Q: What surface of the target does this antibody Fv cover?

A: The target is a glutaredoxin domain-containing protein from Flavobacteriaceae. The Fv covers a largely hydrophobic helical patch and nearby loops that offer acidic side chains, a histidine and exposed backbone.

Q: Here is the target sequence: MKKSTAIILFLMLCLGQQLSAQQNQSKTTPVSEKKVMIVYGSDECHHCTDTKKYLKENNIEFVFYDIDKNQEALKEMLFKLKNANISLNNLSIPVIDKQGVIFTNDIPFEAFLKKLN

And here are the starting heavy chain (HC) and light chain (LC): VH: QVQLVQSGAEVKKPGASVKVSCKASGYLFDAYNMHWVRQAPGQGLEWVGWISLLNGETFYAQKFRGRVTMTRDTSISTAYMELSRLRSDDTAVYYCARPSYFSTSSHSSFGPWGRGTLVTVSS VL: QAVLTQPPSVSGAPGQRVTISCTGSSSNSVNLDYLHWYQQLPGTAPKLLIYEAKRRLSGVPDRFSGSKSGTSASLAITGLQAEDEADYYCQSFDSSLDEDVFGGGTQLTVL

A model of the two together, with the target as the first chain:
């Protein structure tokens, strides 16, 4: 599959901030704060709308950002992907921030949905 | 509102080059690819290639490699397509089109489209 | 050899249903889950109608619908109206070429 483009370099300069997970010591259990799941996607993207439906049907609280309409959300998503060392080549939406864990729609969709639980 | 405004019609002689522009507004120009599609009179749509508006990376359909160059100027939100060594069968309307939603994958649908730029190649 | 094959023309009377097929090659180089449909009225740019085989773009009348089966996708138009007279194109990505490809187009005539 031909890779479409590497987009992130320019946008990283524009964002100006690094989103960081808290530092954890190797011998301690990570401390996680209760955070609402964030879904970055588009209302014109079938998998994005199916993801919202799945979360609603399973009573999982989330915030959805339409990155085609919300430029700041798009920049935020790209910054989080860079910080998580996730390639922007052949990137498929939605992108999930589950309590600081960033992942994309890069596996069969039914398996992707199971990761939201 | 997303808009793609293309440059005006051009008349060229065989052997010349043409450079068509596509000015974008209403979205984060640098995050999306821009695609170029042409249509000869009375014929179907033909994909020419794409350019990454972030880093300038390009991919051209094999038919056009060696004759087409796509560029952009991010300071004015404008993409360009230049076709060289023009032949009469390059007479066509040339469209720019954005992917319908953000994605760097290969599976994009297209829209919005520019209104097209007619390039006529005749002696 | 065309990667996406469409009939060159179809016709129907007002109020009738027509279908337009788009058939991929037997090589499975096109994923029909990501096949899209466009309407082109005379003298205008193409307009996206259906994306990802069956998803109707916002603002497109529900008498337009898309489906797929096997190596073929279909655009159906019910309640045919005079303004539906246009050229219709399917489009997808061909993984063997690494190129976006369009079908040859179908001219719909409303009788």
């Amino acid at each position: 599959m031909k890779k479409s483009t590497a987009i992130i370099l320019f946008l990283m300069l524009c964002l100006g901030q690094q989103l960081s997970a808290q530092q954890n010591q190797s011998k301690t259990t990570p401390v996680s704060e209760k955070k609402v799941m964030i879904v970055y996607g588009s209302d014109e993207c079938h998998h994005c709308t199916d993801t919202k439906k799945y979360l609603k049907e399973n009573n999982i609280e989330f915030v959805f950002y339409d990155i085609d309409k919300n430029q700041e959300a798009l920049k935020e998503m790209l910054f989080k992907l860079k910080n998580a060392n996730i390639s922007l080549n052949n990137l498929s939406i939605p992108v999930i921030d589950k309590q600081g864990v960033i992942f994309t729609n890069d596996i069969p969709f039914e398996a992707f949905l199971k990761k939201l639980n | 509102q997303v808009q793609l405004v293309q440059s005006g019609a051009e008349v060229k002689k065989p052997g010349a080059s043409v450079k068509v522009s596509c000015k974008a507004s209403g979205y984060l120009f640098d995050a999306y690819n821009m695609h170029w599609v042409r249509q000869a009179p009375g014929q179907g749509l033909e994909w020419v290639g794409w350019i990454s508006l972030l880093n300038g990376e390009t991919f051209y359909a094999q038919k056009f490699r060696g004759r087409v160059t796509m560029t952009r100027d991010t300071s004015i939100s404008t993409a360009y397509m230049e076709l060289s060594r023009l032949r009469s069968d390059d007479t066509a309307v040339y469209y720019c089109a954005r992917p319908s939603y953000f994605s760097t994958s290969s599976h994009s649908s297209f829209g919005p489209w520019g209104r097209g730029t007619l390039v006529t190649v005749s002696s | 050899q065309a990667v996406l094959t469409q009939p060159p023309s179809v016709s129907g009377a007002p109020g009738q249903r027509v279908t337009i097929s788009c058939t991929g090659s037997s090589s499975n180089s096109v994923n029909l889950d990501y096949l899209h449909w466009y309407q082109q009225l005379p003298g205008t740019a193409p307009k996206l109608l259906i994306y990802e085989a069956k998803r109707r773009l916002s603002g497109v009348p529900d008498r337009f619908s898309g489906s797929k089966s096997g190596t073929s996708a279909s655009l159906a138009i019910t309640g045919l109206q005079a303004e539906d007279e246009a050229d219709y194109y399917c489009q997808s990505f061909d993984s063997s070429l690494d190129e976006d490809v369009f079908g040859g187009g179908t001219q719909l005539t409303v009788l």

How should I read the results?

A: Every structure and binding effect here is computed rather than measured. Numbering runs sequentially along each chain, following no antibody scheme. The parent sequence is the best design so far.

Q: Can swapping HC tyrosine 101 to lysine be regarded as beneficial?

A: No, it is predicted to be detrimental. In CDR-H3, the tyrosine rests against target Ser42, Glu44, Cys45 and Ile93. The lysine variant cannot be placed reliably, but a flexible, charged chain probably replaces that broad ring poorly.

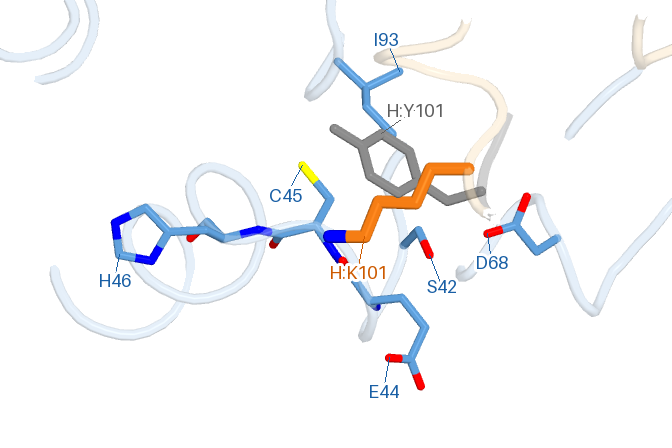
HC tyrosine 101 (gray) to lysine (orange), overlaid on the parent's pose, with target Ser42, Glu44, Cys45 and Ile93 in blue. Throughout, dashed lines are the polar contacts of just the one model drawn; the text follows the consensus of the predictions, so the two can differ.

Q: Would HC phenylalanine 102 to tyrosine bind better or worse than the parent sequence?

A: Better, by prediction, and the swap is kept. Both rings nestle among target Ile67, Leu74, Met77 and Leu91, with a backbone hydrogen bond to Asp68. These unchanged contacts do not explain the gain.

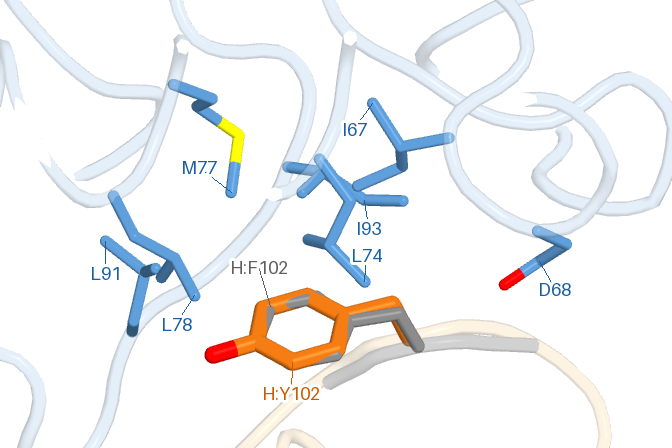
HC phenylalanine 102 to tyrosine, with target Ile67, Leu74, Met77 and Leu91.

Q: How does HC tyrosine 101 to histidine, together with HC tyrosine 102 to phenylalanine, compare in affinity?

A: It is predicted to fall short. HC His101 touches target Glu44 and Asp68 but gives up Ser42, Cys45 and Ile93, while HC Phe102 retains its partners. The pose shifts, parting HC Ala31 and Tyr32 from target Leu74, and HC Thr104 from target Leu88. Since this step also undoes a favorable swap, histidine's share of the loss is unclear.

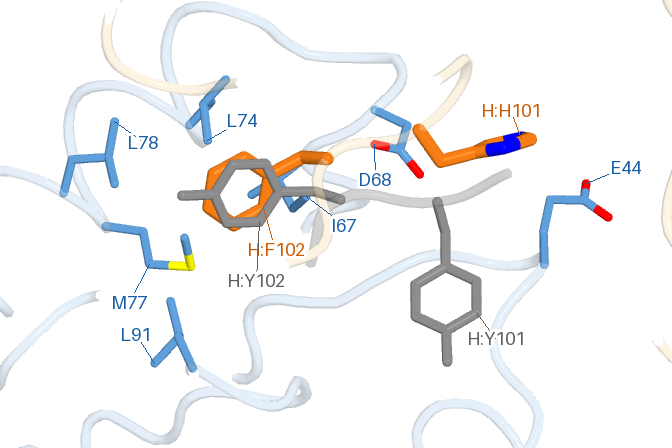
HC tyrosine 101 to histidine and tyrosine 102 to phenylalanine, with target Glu44, Asp68 and Leu74.

Q: With LC tyrosine 51 to asparagine, does the Fv still hold on as well?

A: Yes, even better in the prediction, so this becomes the parent sequence. This framework residue no longer leans on target Glu44 but still hydrogen-bonds to its backbone. Target His46 loses its hydrogen bond with LC Arg55, while gaining hydrogen bonds with LC Glu52 and contact with LC Tyr34. The benefit may come from these rearranged neighbors.

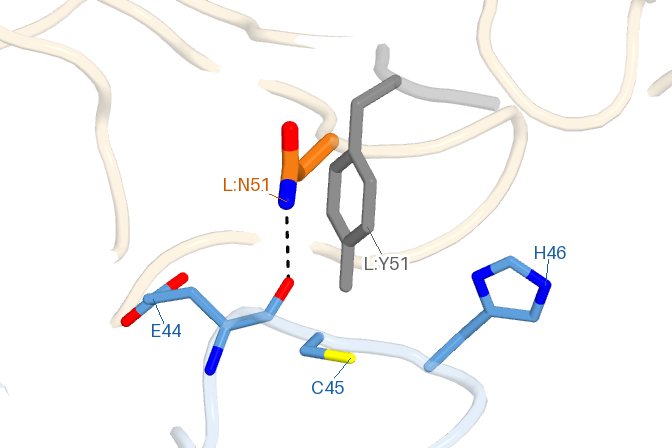
LC tyrosine 51 to asparagine, with target Glu44, Cys45 and His46.

Q: Is HC threonine 104 to glutamine beneficial for engaging the target?

A: No, the modelled effect is detrimental. Threonine's hydroxyl hydrogen-bonds to the backbone of target Leu88, Asn90 and Leu91. Glutamine merely lies against them, although the backbone-to-backbone bond with Leu91 survives. Its polar end probably reaches too far for this loop.

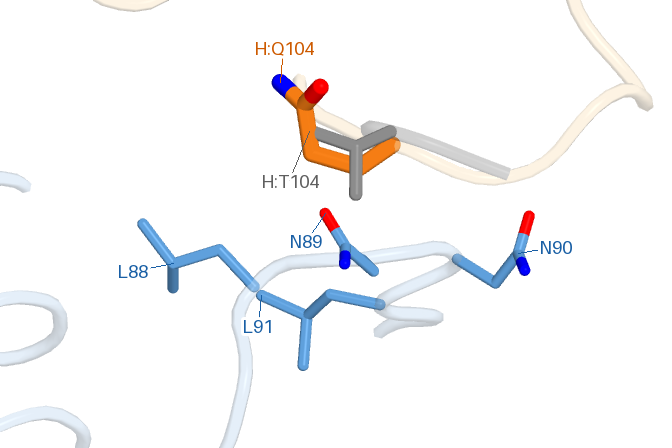
HC threonine 104 to glutamine, with target Leu88, Asn90 and Leu91.

Q: Would HC leucine 28 to serine bind better or worse?

A: Worse, as computed. This CDR-H1 leucine lies on the target helix at Leu74 and Lys75. Serine trades that for a hydrogen bond to target Gln71, apparently too little compensation for the lost nonpolar surface. LC Tyr34 and Arg55 also lose touch with target His46.

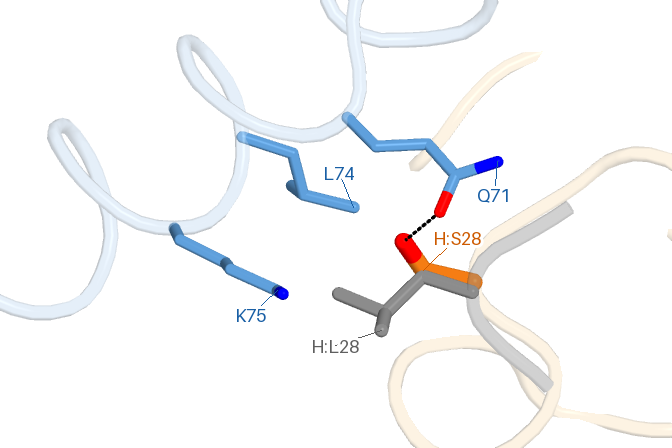
HC leucine 28 to serine, with target Gln71, Leu74 and Lys75.

Q: How does LC arginine 55 to tyrosine compare with the parent sequence?

A: It outperforms it in predicted affinity and is carried forward. In CDR-L2, arginine touches target His46 and Thr49 and hydrogen-bonds to Thr49 and the Asp43 backbone. Tyrosine keeps only the His46 contact. LC Ser58 gains a hydrogen bond to target Glu44, while LC Tyr34 loses contact with target His46. An aromatic ring may suit the histidine better, and is generally cheaper to bury than a charge.

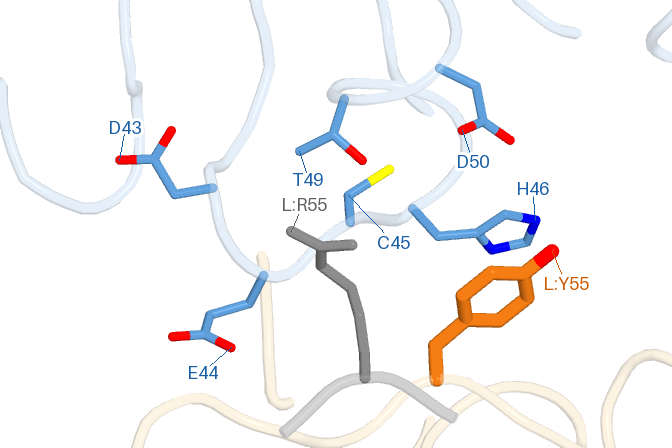
LC arginine 55 to tyrosine, with target Asp43, His46 and Thr49.

Q: With LC asparagine 51 to tyrosine, does it hold on as well as before?

A: Yes, about as well by prediction, so the parent sequence keeps asparagine. Tyrosine adds contact with target Glu44 and His46 and a hydrogen bond to the His46 backbone. LC Ser58 gains a backbone hydrogen bond to target Glu44, while HC Ser105 loses one with target Leu91. Asparagine's earlier advantage seems to depend on its surroundings, which now include LC Tyr55.

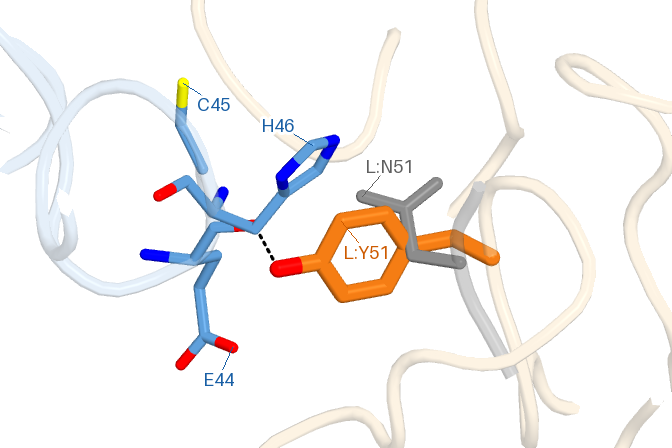
LC asparagine 51 to tyrosine, with target Glu44, Cys45 and His46.

Q: Can HC tyrosine 102 to histidine plus HC threonine 104 to serine be considered beneficial?

A: No, the pair is predicted to be strongly detrimental, and no dependable pose emerges. Histidine is smaller and more polar, plausibly a poor match for the hydrophobic patch, and serine lacks the methyl that may orient threonine's hydroxyl. Neither swap can be blamed individually.

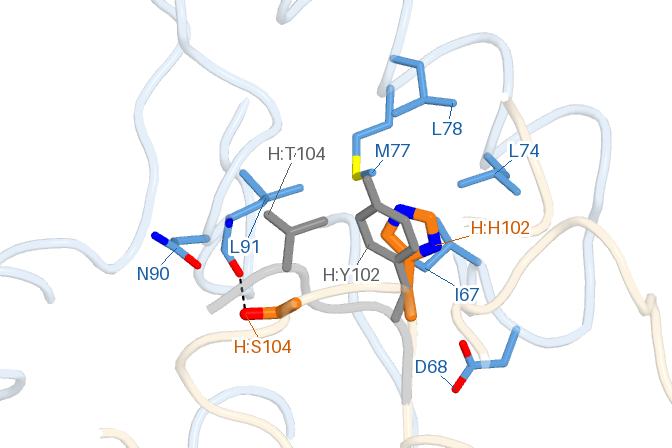
HC tyrosine 102 to histidine and threonine 104 to serine, with target Ile67, Leu74, Asn90 and Leu91.

Q: Would LC asparagine 51 to tyrosine with LC leucine 57 to tyrosine bind better or worse?

A: Better, in the prediction, and both are kept. LC Tyr51 touches target His46 and hydrogen-bonds to the backbone there and at Glu44. LC Tyr57 rests on target Glu44, as leucine does. HC Tyr101 loses target Ser42, and HC Ser105 its backbone bond with target Leu91. Because the swap at 51 alone changes little, the ring at 57 probably supplies the gain, perhaps in concert with it.

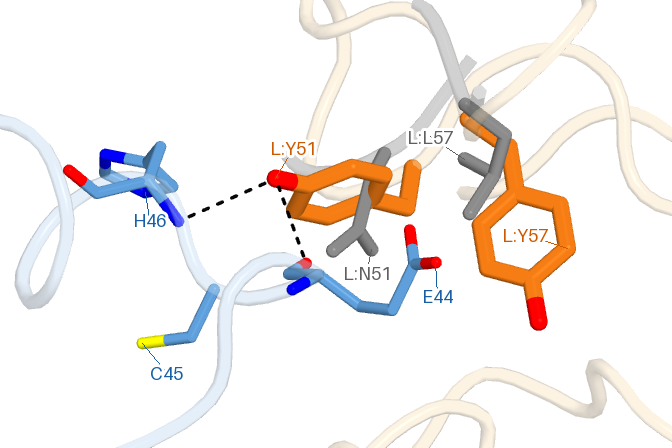
LC asparagine 51 to tyrosine and leucine 57 to tyrosine, with target Glu44 and His46.

Q: How does HC tyrosine 101 to glycine, combined with LC tyrosine 51 to lysine, compare?

A: Its computed affinity falls far short, and its placement is uncertain. Both rings meet the target loop from Glu44 to His46, so removing them plausibly strips its support from both chains. Their separate effects are unresolved.

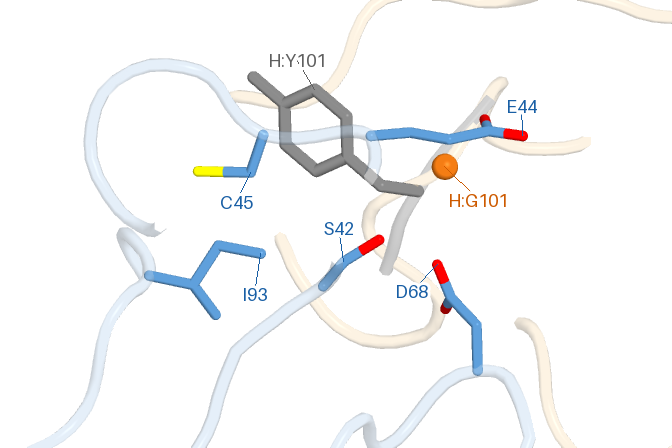
HC tyrosine 101 to glycine, with target Glu44, Cys45 and Ile93.

Q: Does the HC leucine 28 to threonine variant hold on as well?

A: No, it is expected to hold less well. Leucine now spans target Gln71, Leu74 and Lys75. Threonine misses Lys75, probably because it is shorter, and LC Tyr51 stops resting against target His46.

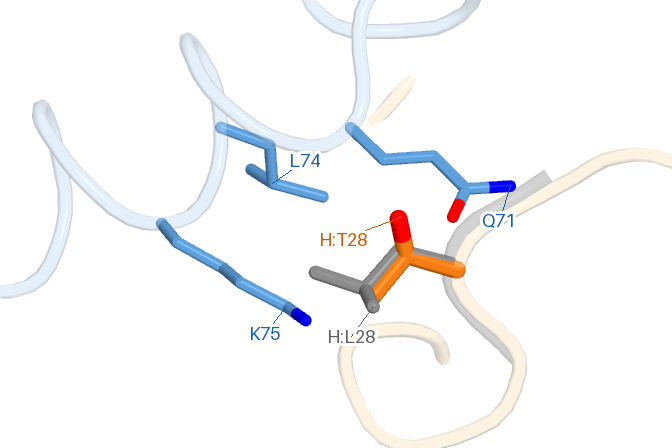
HC leucine 28 to threonine, with target Gln71, Leu74 and Lys75.

Q: Is HC serine 103 to phenylalanine beneficial?

A: No, it is predicted to be highly detrimental. Serine only grazes target Leu91, yet the variant yields no trustworthy pose. A bulky ring may crowd the interface or distort CDR-H3.

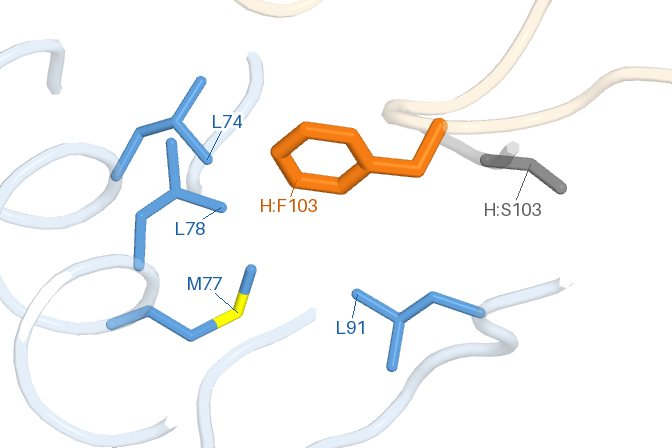
HC serine 103 to phenylalanine, overlaid on the parent's pose, with target Leu74, Met77, Leu78 and Leu91.

Q: Would HC leucine 28 to aspartate bind better or worse?

A: Worse, as modelled. Aspartate touches target Gln71 and Leu74 but loses Lys75 despite their opposite charges, which suggests that nonpolar reach matters more here. LC Glu52 gains contact with target His46 without rescuing the variant.

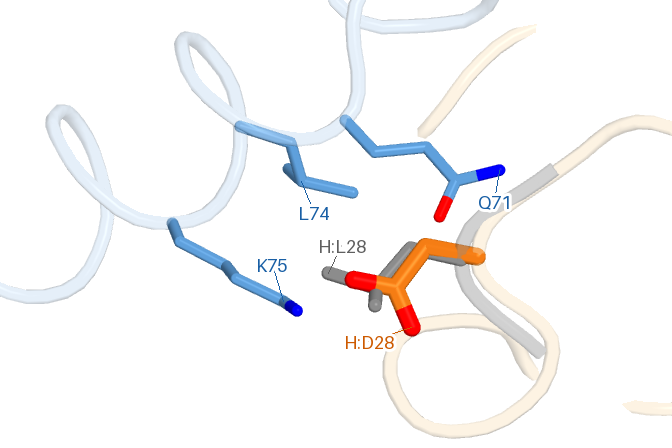
HC leucine 28 to aspartate, with target Gln71, Leu74 and Lys75.

Q: Which design is best overall?

A: The one carrying HC phenylalanine 102 to tyrosine, LC arginine 55 to tyrosine and LC leucine 57 to tyrosine, with LC Tyr51 restored. It is predicted to bind far better than the start, and its interface is modelled with confidence.

Its sequence is: VH: QVQLVQSGAEVKKPGASVKVSCKASGYLFDAYNMHWVRQAPGQGLEWVGWISLLNGETFYAQKFRGRVTMTRDTSISTAYMELSRLRSDDTAVYYCARPSYYSTSSHSSFGPWGRGTLVTVSS VL: QAVLTQPPSVSGAPGQRVTISCTGSSSNSVNLDYLHWYQQLPGTAPKLLIYEAKYRYSGVPDRFSGSKSGTSASLAITGLQAEDEADYYCQSFDSSLDEDVFGGGTQLTVL

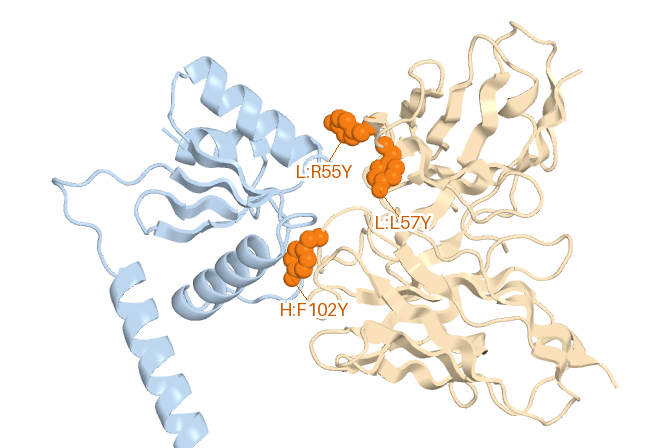
The final complex, with the target pale blue, the binder pale orange and side chains that differ from the start as orange spheres.

Q: What does this target want from a binder?

A: The predictions favor tyrosine at HC 101, against target Glu44, Cys45 and Ile93, and at HC 102, in the hydrophobic patch. Alongside, they prefer a small serine at HC 103, threonine at HC 104 to bond with loop backbone, and leucine at HC 28 along the helix. Tyrosines at LC 55 and 57 suit target His46 and Glu44, while LC 51 can bond to that loop's backbone as either tyrosine or asparagine.

They disfavor short polar or acidic residues at HC 28, bulk at HC 103, a longer polar chain at HC 104, and variants that give up either of those CDR-H3 tyrosines.